# Substitutions in a minibinder against an Enterococcus acetyltransferase

The target was the Enterococcus [ribosomal protein bS18]-alanine N-acetyltransferase: MNKLLNKEELPAKSEELLWQLAEASYQDGSPWTCEQFKQDLAAVDSHYLVLQPMEAFVSYRRVLDEAEIFNLAVLPEKKGQGLGKLLLQAVIQSCQSAGVERIFLEVRVRNFPAQALYLRMGFEIIGRRKNYYSHPQEDALIMEKKVRPASIK

The starting design was an 81-residue minibinder: MSKEYKELVAALSPESKAALADLLSVKDSDEHAGRVADELNAKLTRYISAHREGKLSLSIIHSSAEEFLMRFSQSRNGENR

Computed backbone of the complex, before any changes:
């Protein structure tokens, strides 16, 4: 069984490992630099879920009734094993428990595997941003998942 | 501009201040920058309103603004991957 760690459970200097994982996972390299991971780990409203032993992670933020997923990375040799789905299910559950009503993300228009995963998890395409990405230049799709409230009794 | 908005802008990092200045300088002539500026303004207006109601701290609003402007700067400089 994979062990899922929160940001607070990570060892010191985890930004380098997260950056290396993202660099290996994203076809066009990590969206963030190592310094950006360091700064985001220190942010008061950032959340991380990490599958040990550093096989995959997701980073996101929650503000009011909204959340935004920034990174979802899986080691290349571990792709196709449902780890991305496992992480997204955990994010969705965390967001639901926290009263989040909508989760947003951006994804490259040519990242079909990620788009298929997000669609299967109940995300919908709500927009497109021309030339949002670089190296290479590429549009982004904006996707949204509406989250049902936790059970009320 | 509200007091909270002015305080937020004053507290931004030098990098984020530069990103904000760049965004504002091109928002009327670049369609993408215009949408980004509208999104930022709408987000900060909503968050400041929540802060006045005691639902959101200024430190979280500051953290969100820094992240938003960091992403804009990366996109503008051809560094957004």
């Amino acid at each position: 069984m994979n062990k899922l760690l929160n940001k607070e459970e990570l060892p010191a200097k985890s930004e380098e490992l997260l950056w290396q994982l993202a660099e290996a996972s994203y076809q066009d390299g990590s969206p963030w630099t190592c310094e950006q991971f360091k700064q985001d780990l220190a942010a008061v409203d950032s959340h991380y879920l990490v599958l040990q032993p550093m096989e995959a992670f997701v980073s996101y933020r929650r503000v009011l009734d909204e959340a935004e997923i920034f990174n979802l990375a899986v080691l290349p040799e571990k792709k196709g094993q449902g780890l991305g789905k496992l992480l997204l299910q955990a994010v969705i559950q965390s967001c639901q428990s926290a009263g989040v009503e909508r989760i947003f993300l951006e994804v490259r228009v040519r990242n079909f595997p990620a788009q298929a995963l997000y669609l299967r998890m109940g995300f919908e395409i709500i927009g497109r941003r021309k030339n949002y990405y670089s190296h290479p230049q590429e549009d982004a799709l904006i996707m949204e998942k509406k989250v049902r409230p936790a059970s009320i009794k | 501009m509200s007091k909270e908005y002015k305080e937020l802008v004053a507290a931004l990092s030098p990098e984020s201040k530069a990103a904000l200045a760049d965004l504002l300088s091109v928002k009327d002539s670049d369609e993408h920058a215009g949408r980004v500026a509208d999104e930022l303004n709408a987000k900060l207006t909503r968050y400041i309103s929540a802060h006045r109601e005691g639902k959101l701290s200024l430190s979280i609003i500051h953290s969100s603004a820094e992240e938003f402007l960091m992403r804009f700067s990366q996109s503008r400089n051809g560094e957004n991957r």

Let us begin with the site. Binder helices 3 and 4 lay against a target surface that offered a hydrophobic patch at V63 and L64, acidic side chains at D65, E66, E68 and E106, and a packing surface formed by R61 and F70. The binder's tail ran along the target loop from Y132 to H135.

All structures and outcomes here were computed, and none was checked by experiment. Each variant was compared with its parent, the best design up to that point.

1. The first substitution was E67V, in helix 4, where the glutamate had rested against target R61 and F70, close to the like charge of target E68. Predicted affinity fell sharply. No reliable binding pose emerged, but a short, branched valine may have been unable to reach the surface that glutamate covered.

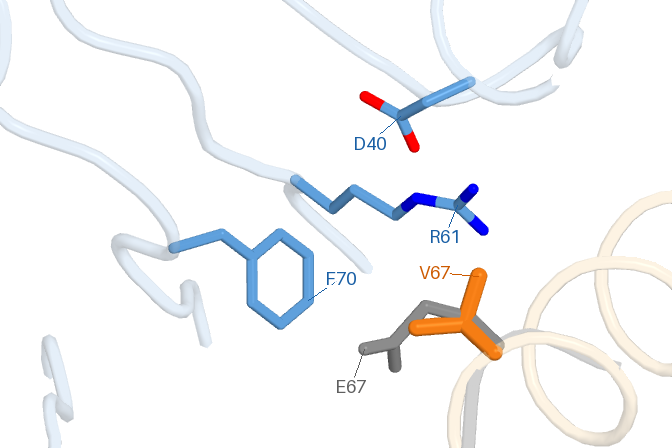
E67V overlaid on the parent's pose, with the old side chain in gray, the new one in orange and target D40, R61 and F70 in blue. Here and below, any dashes link polar atoms that lie close in one sampled model; the text counts only contacts that most of the models share.

2. Next came R46N, E67S and Q74Y together. Binder R46 had touched target L64 and formed salt bridges with D65 and E66, binder E67 had met target R61 and F70, and binder Q74 had hydrogen-bonded to target Q36. The modelled interaction got much weaker, and the binder's placement became uncertain. Losing the salt bridges was one plausible cause among three inseparable changes.

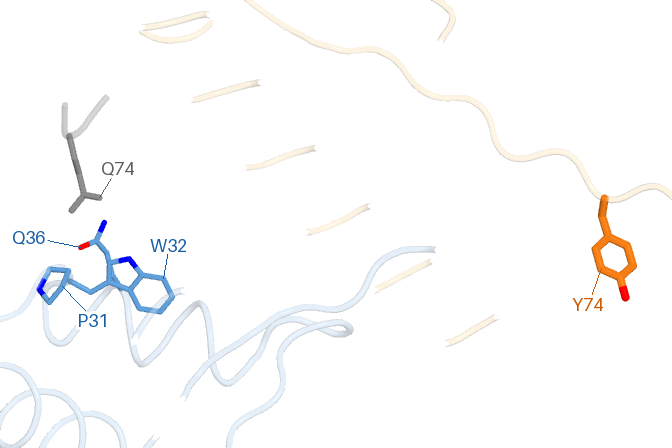
Q74Y superimposed on the parent's pose, near target P31, W32 and Q36.

3. E67D shortened the side chain lying on target R61 and F70 by one carbon. This was predicted to be deleterious, and it gave no dependable pose. Aspartate presumably gave up reach while keeping a negative charge near target E68.

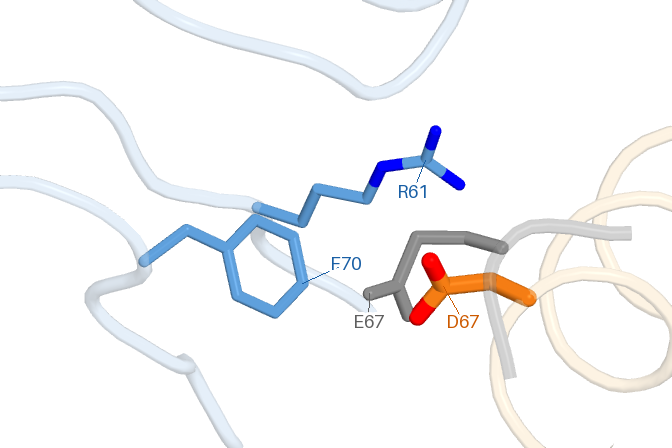
E67D beside target R61 and F70.

4. R71A removed a helix 4 arginine that had formed salt bridges with target E68 and E106 and leaned on F70. Predicted affinity dropped steeply. The complex could not be modelled with confidence, but the likely reason was simple: alanine can neither span that distance nor pair with an acid.

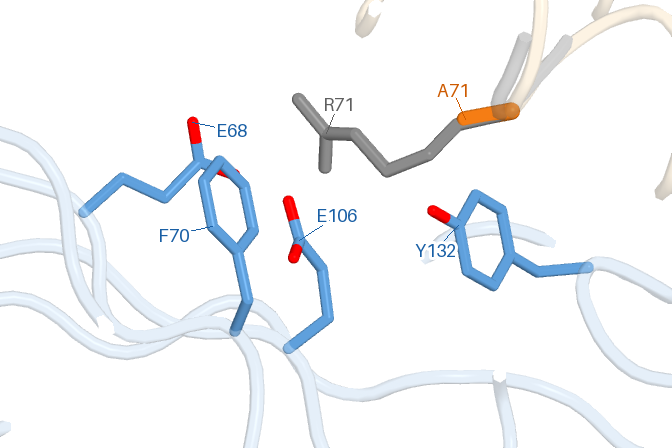
R71A placed on the parent's pose, with target E68, F70, E106 and Y132.

5. This variant combined Y47E, L56W and E67F. Binder Y47 and L56 had both covered target V63 and L64, while binder E67 had lain on target R61 and F70. The set was predicted to be highly damaging and produced no trustworthy pose. Adding charge and bulk at the hydrophobic patch may have been costly, though no single substitution could be blamed.

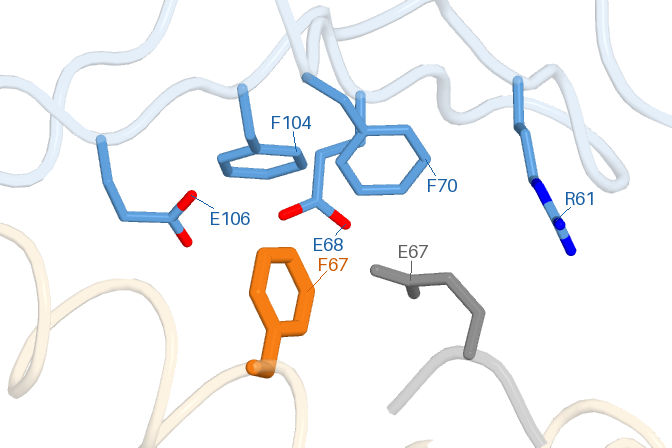
E67F overlaid on the parent's pose, among target R61, E68, F70, F104 and E106.

6. E67L, M70Y and N80E altered, respectively, the contact with target R61 and F70, the packing against target Q36, and a tail residue hydrogen-bonded to target Y132 and S134. The modelled interaction weakened greatly. With three changes and no settled pose, the cause remained open.

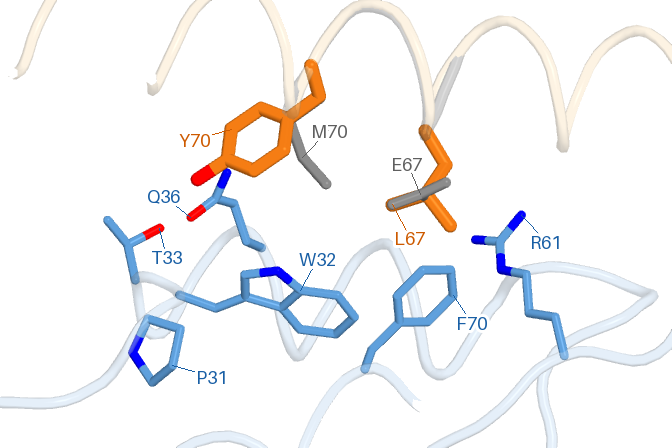
M70Y and E67L set on the parent's pose, with target W32, Q36, R61 and F70.

7. In helix 3, E39L replaced a glutamate that had formed a salt bridge with target R129. A large fall in predicted affinity followed, with no clear docking arrangement. Leucine cannot pair with arginine, which probably accounted for the loss.

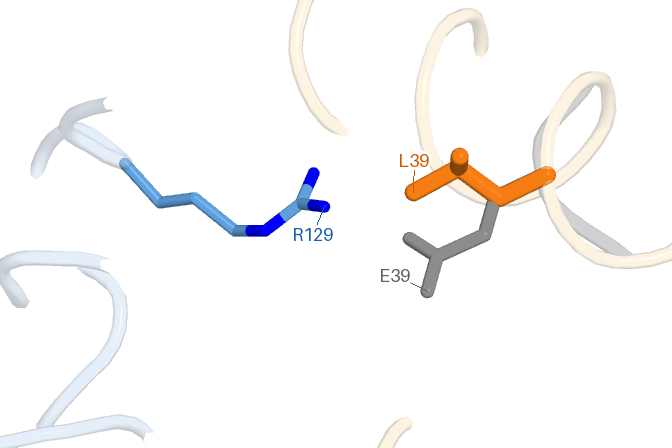
E39L superimposed on the parent's pose, next to target R129.

8. N80D put a charge in the tail, where the asparagine had hydrogen-bonded to the backbone of target Y132 and, through its own backbone, to target S134. It was predicted to be deleterious. The aspartate only grazed target H135. Binder H32 gained contact with target R129, and binder R71 a hydrogen bond to target Y132, but these apparently did not make up for the tail's lost bonds.

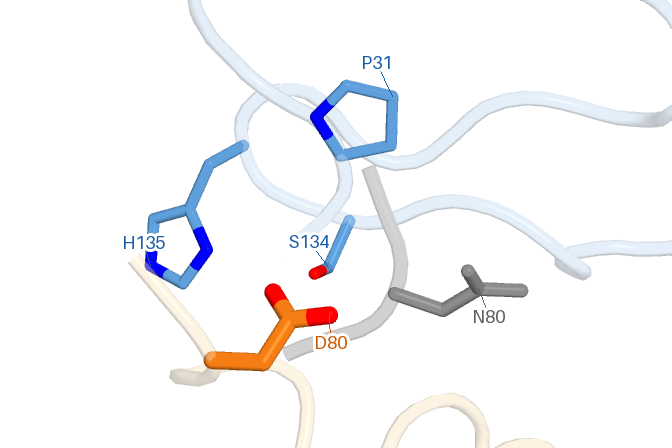
N80D with the parent overlaid on the new pose, near target P31, S134 and H135.

9. S59E lengthened a helix 4 residue that had only brushed target V44. Predicted affinity rose, and this variant became the parent. The glutamate packed against V44, and binder N80 against target Y132. Meanwhile, binder S64, M70 and R71 lost contacts with target D45, Q36 and F70, respectively. So mixed an exchange did not clearly explain the gain.

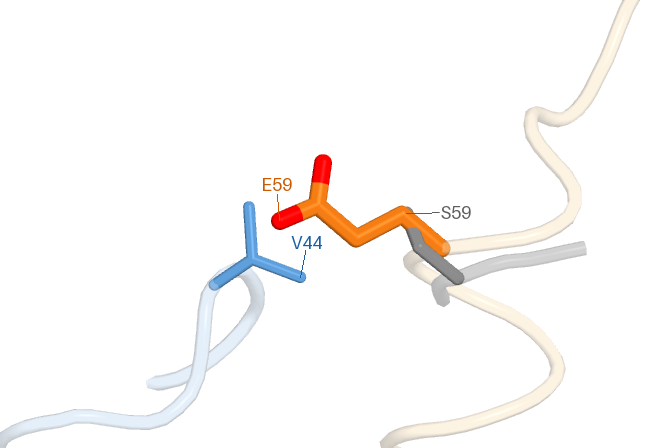
S59E beside target V44.

10. S63Q enlarged a serine that had hydrogen-bonded to target D45 and R61. The modelled interaction became far weaker, and no convincing pose was found. Helix 4 probably sat too close to the target here to accommodate a longer side chain, even a polar one.

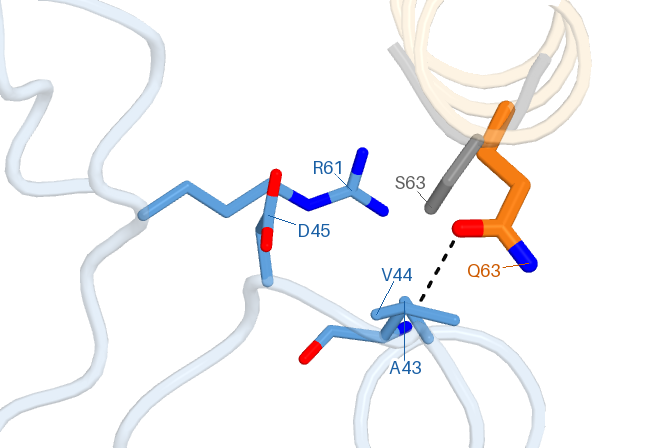
S63Q with target A43, V44, D45 and R61.

11. E59D, E67S and N80R changed the residues that had touched, in turn, target V44, target R61 and F70, and target Y132 and S134. Predicted affinity fell. Binder D59 scarcely reached V44, S67 kept only R61, and R80 lay against target P31, near the like charge of target R108. Binder R81 also lost its hydrogen bond to target D28. Together these changes seemingly outweighed new packing by binder R71 and Q74.

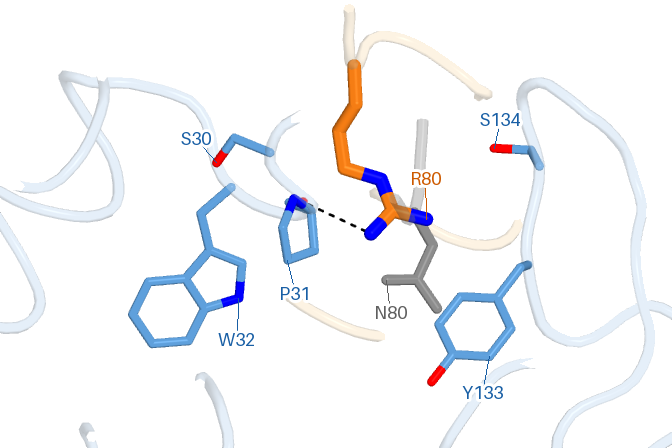
N80R with the parent laid onto the new pose, among target S30, P31, W32, Y133 and S134.

12. E67F now came alone, replacing the glutamate that lay on target R61 and F70 near E68. It was predicted to be strongly beneficial and was carried forward with S59E. The ring kept both packing partners and also reached target W32. Binder K43 gained a salt bridge with target E66, and binder R71 added contacts with target F70 and Y132, although binder I60 and R81 each lost some packing. A large aromatic group likely filled this spot better than the shorter residues while removing the charge repulsion. Recall that variant 5 also contained E67F, where its companions probably masked the benefit.

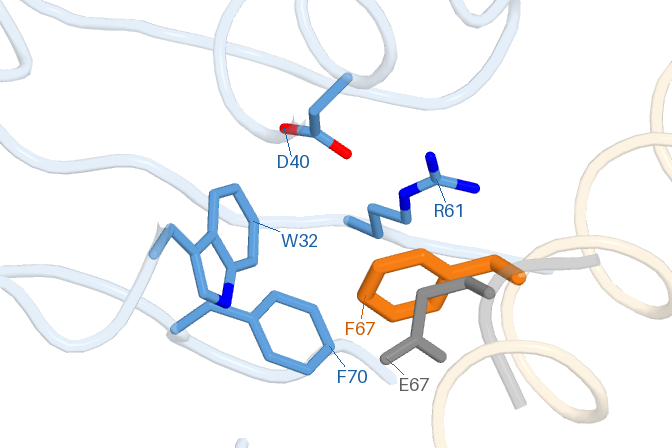
E67F with target W32, D40, R61 and F70.

13. S64E, Q74N and S75Y all fell in helix 4. Binder S64 had made only glancing contact with target D45, R61 and V63, Q74 had hydrogen-bonded to target Q36, and S75 had no consistent partner in this parent. The modelled interaction got stronger, and all three were kept. Binder E64 formed a salt bridge with R61 and packed against V63 and D45, despite the latter's like charge. Binder N74 preserved the bond to Q36, and Y75 settled on target Y132. The new salt bridge and aromatic packing were both plausible contributors, but neither was isolated, and other contacts shifted too, including the loss of binder K43's salt bridge.

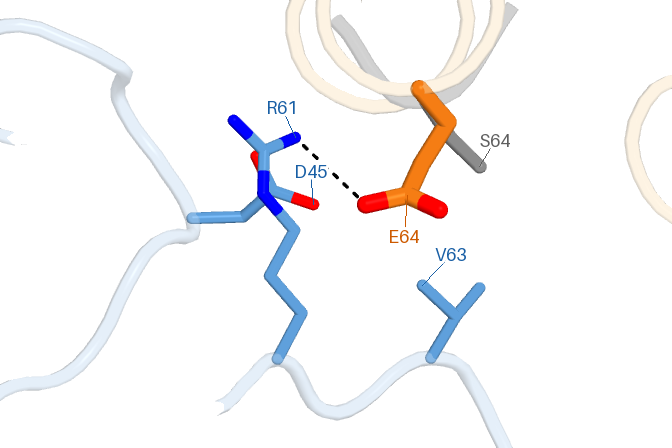
S64E with target D45, R61 and V63.

14. I60Y, S63Y and R71Q followed. Binder I60 had rested on target D45, S63 had hydrogen-bonded to target D45 and R61, and R71 had engaged target E68, E106 and F70. Predicted affinity plunged, leaving the pose unresolved. Crowding at position 63 and lost salt bridges at 71 would fit the earlier single substitutions, while the effect of I60Y stayed unknown.

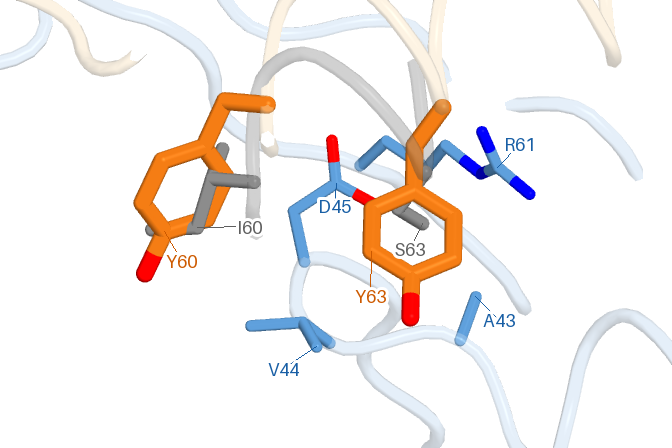
S63Y and I60Y near target A43, V44, D45 and R61.

15. N74R replaced the asparagine that had hydrogen-bonded to target Q36. The substitution was predicted to be neutral, so the parent stayed. Arginine kept the bond and added packing on Q36, while binder M70 lost its own contact there, perhaps an even trade.

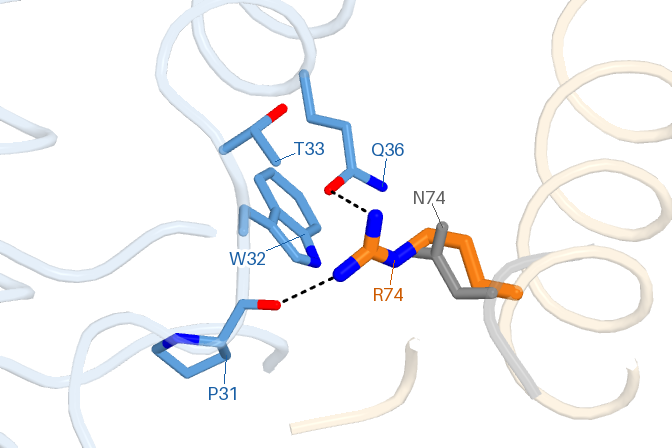
N74R with target P31, W32, T33 and Q36.

16. L56K put a charge in the loop before helix 4, where leucine had covered target V63 and L64. The modelled interaction was much weaker. Lysine held on to L64 but lost V63, and a regained salt bridge between binder K43 and target E66 did not compensate. The patch appeared to need a nonpolar partner.

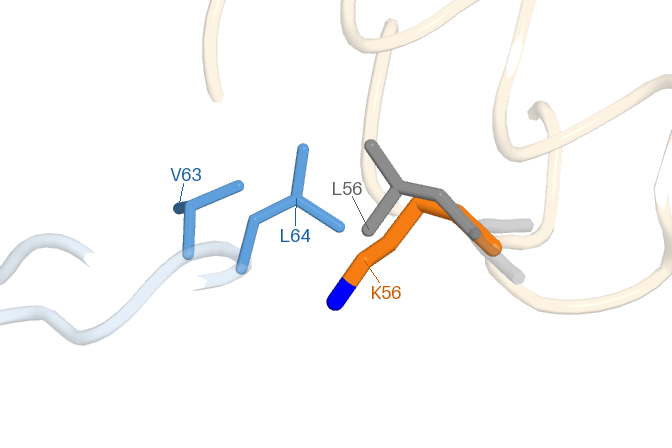
L56K beside target V63 and L64.

17. E59P replaced the glutamate that lay against target V44. It was predicted to be tolerated, with no appreciable change, and was not adopted. Proline hardly touched V44, which suggested that this packing was not the main benefit of S59E. A position near the start of a helix can also accept proline more readily than one in the middle.

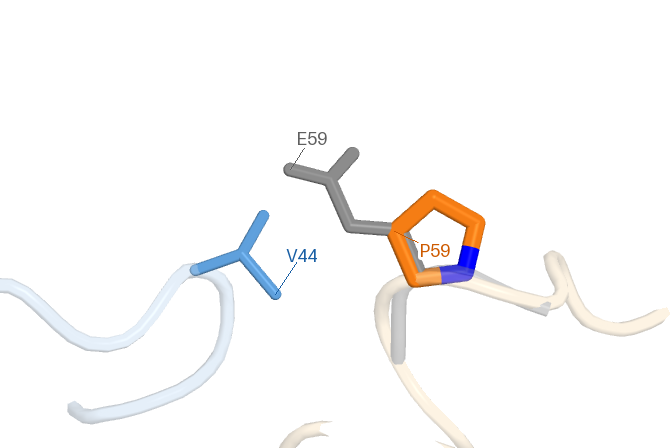
E59P beside target V44.

The best design overall was variant 13, which carried S59E, S64E, E67F, Q74N and S75Y and had a much stronger predicted interaction than the start: MSKEYKELVAALSPESKAALADLLSVKDSDEHAGRVADELNAKLTRYISAHREGKLSLEIIHSEAEFFLMRFSNYRNGENR

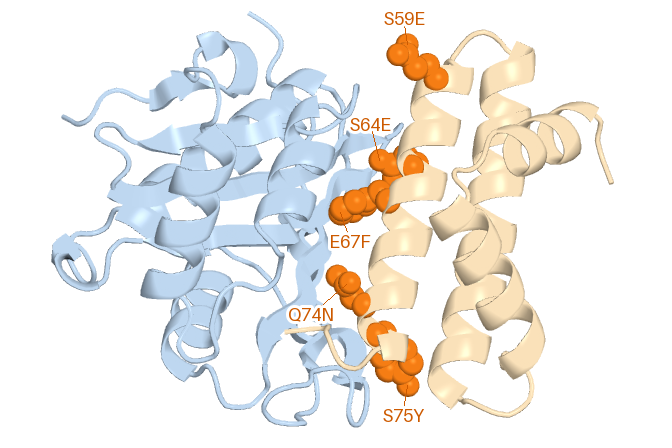
The whole final complex, with the target in pale blue, the binder in pale orange and the side chains that differ from the start as orange spheres.

So what did this target want from a binder? Along helix 4, the predictions favored phenylalanine at 67 against target W32, R61 and F70, arginine at 71 paired with target E68 and E106, and a small hydrogen-bonding serine at 63. Glutamate at 64, asparagine at 74 and tyrosine at 75 were favored as a group. There was some freedom, since position 59 took glutamate or proline, and 74 asparagine or arginine.

Elsewhere, the favored models covered target V63 and L64 with binder Y47 and L56, paired binder R46 with target D65 and E66, and held the tail to target Y132 and S134 through binder N80. Glutamate was preferred to leucine at binder position 39 in the starting design, although its salt bridge was absent from the final model.

The predictions argued against short side chains at binder position 67, extra bulk at 63, removal of the arginine at 71, aspartate at 80, and a charged residue facing the target's hydrophobic patch.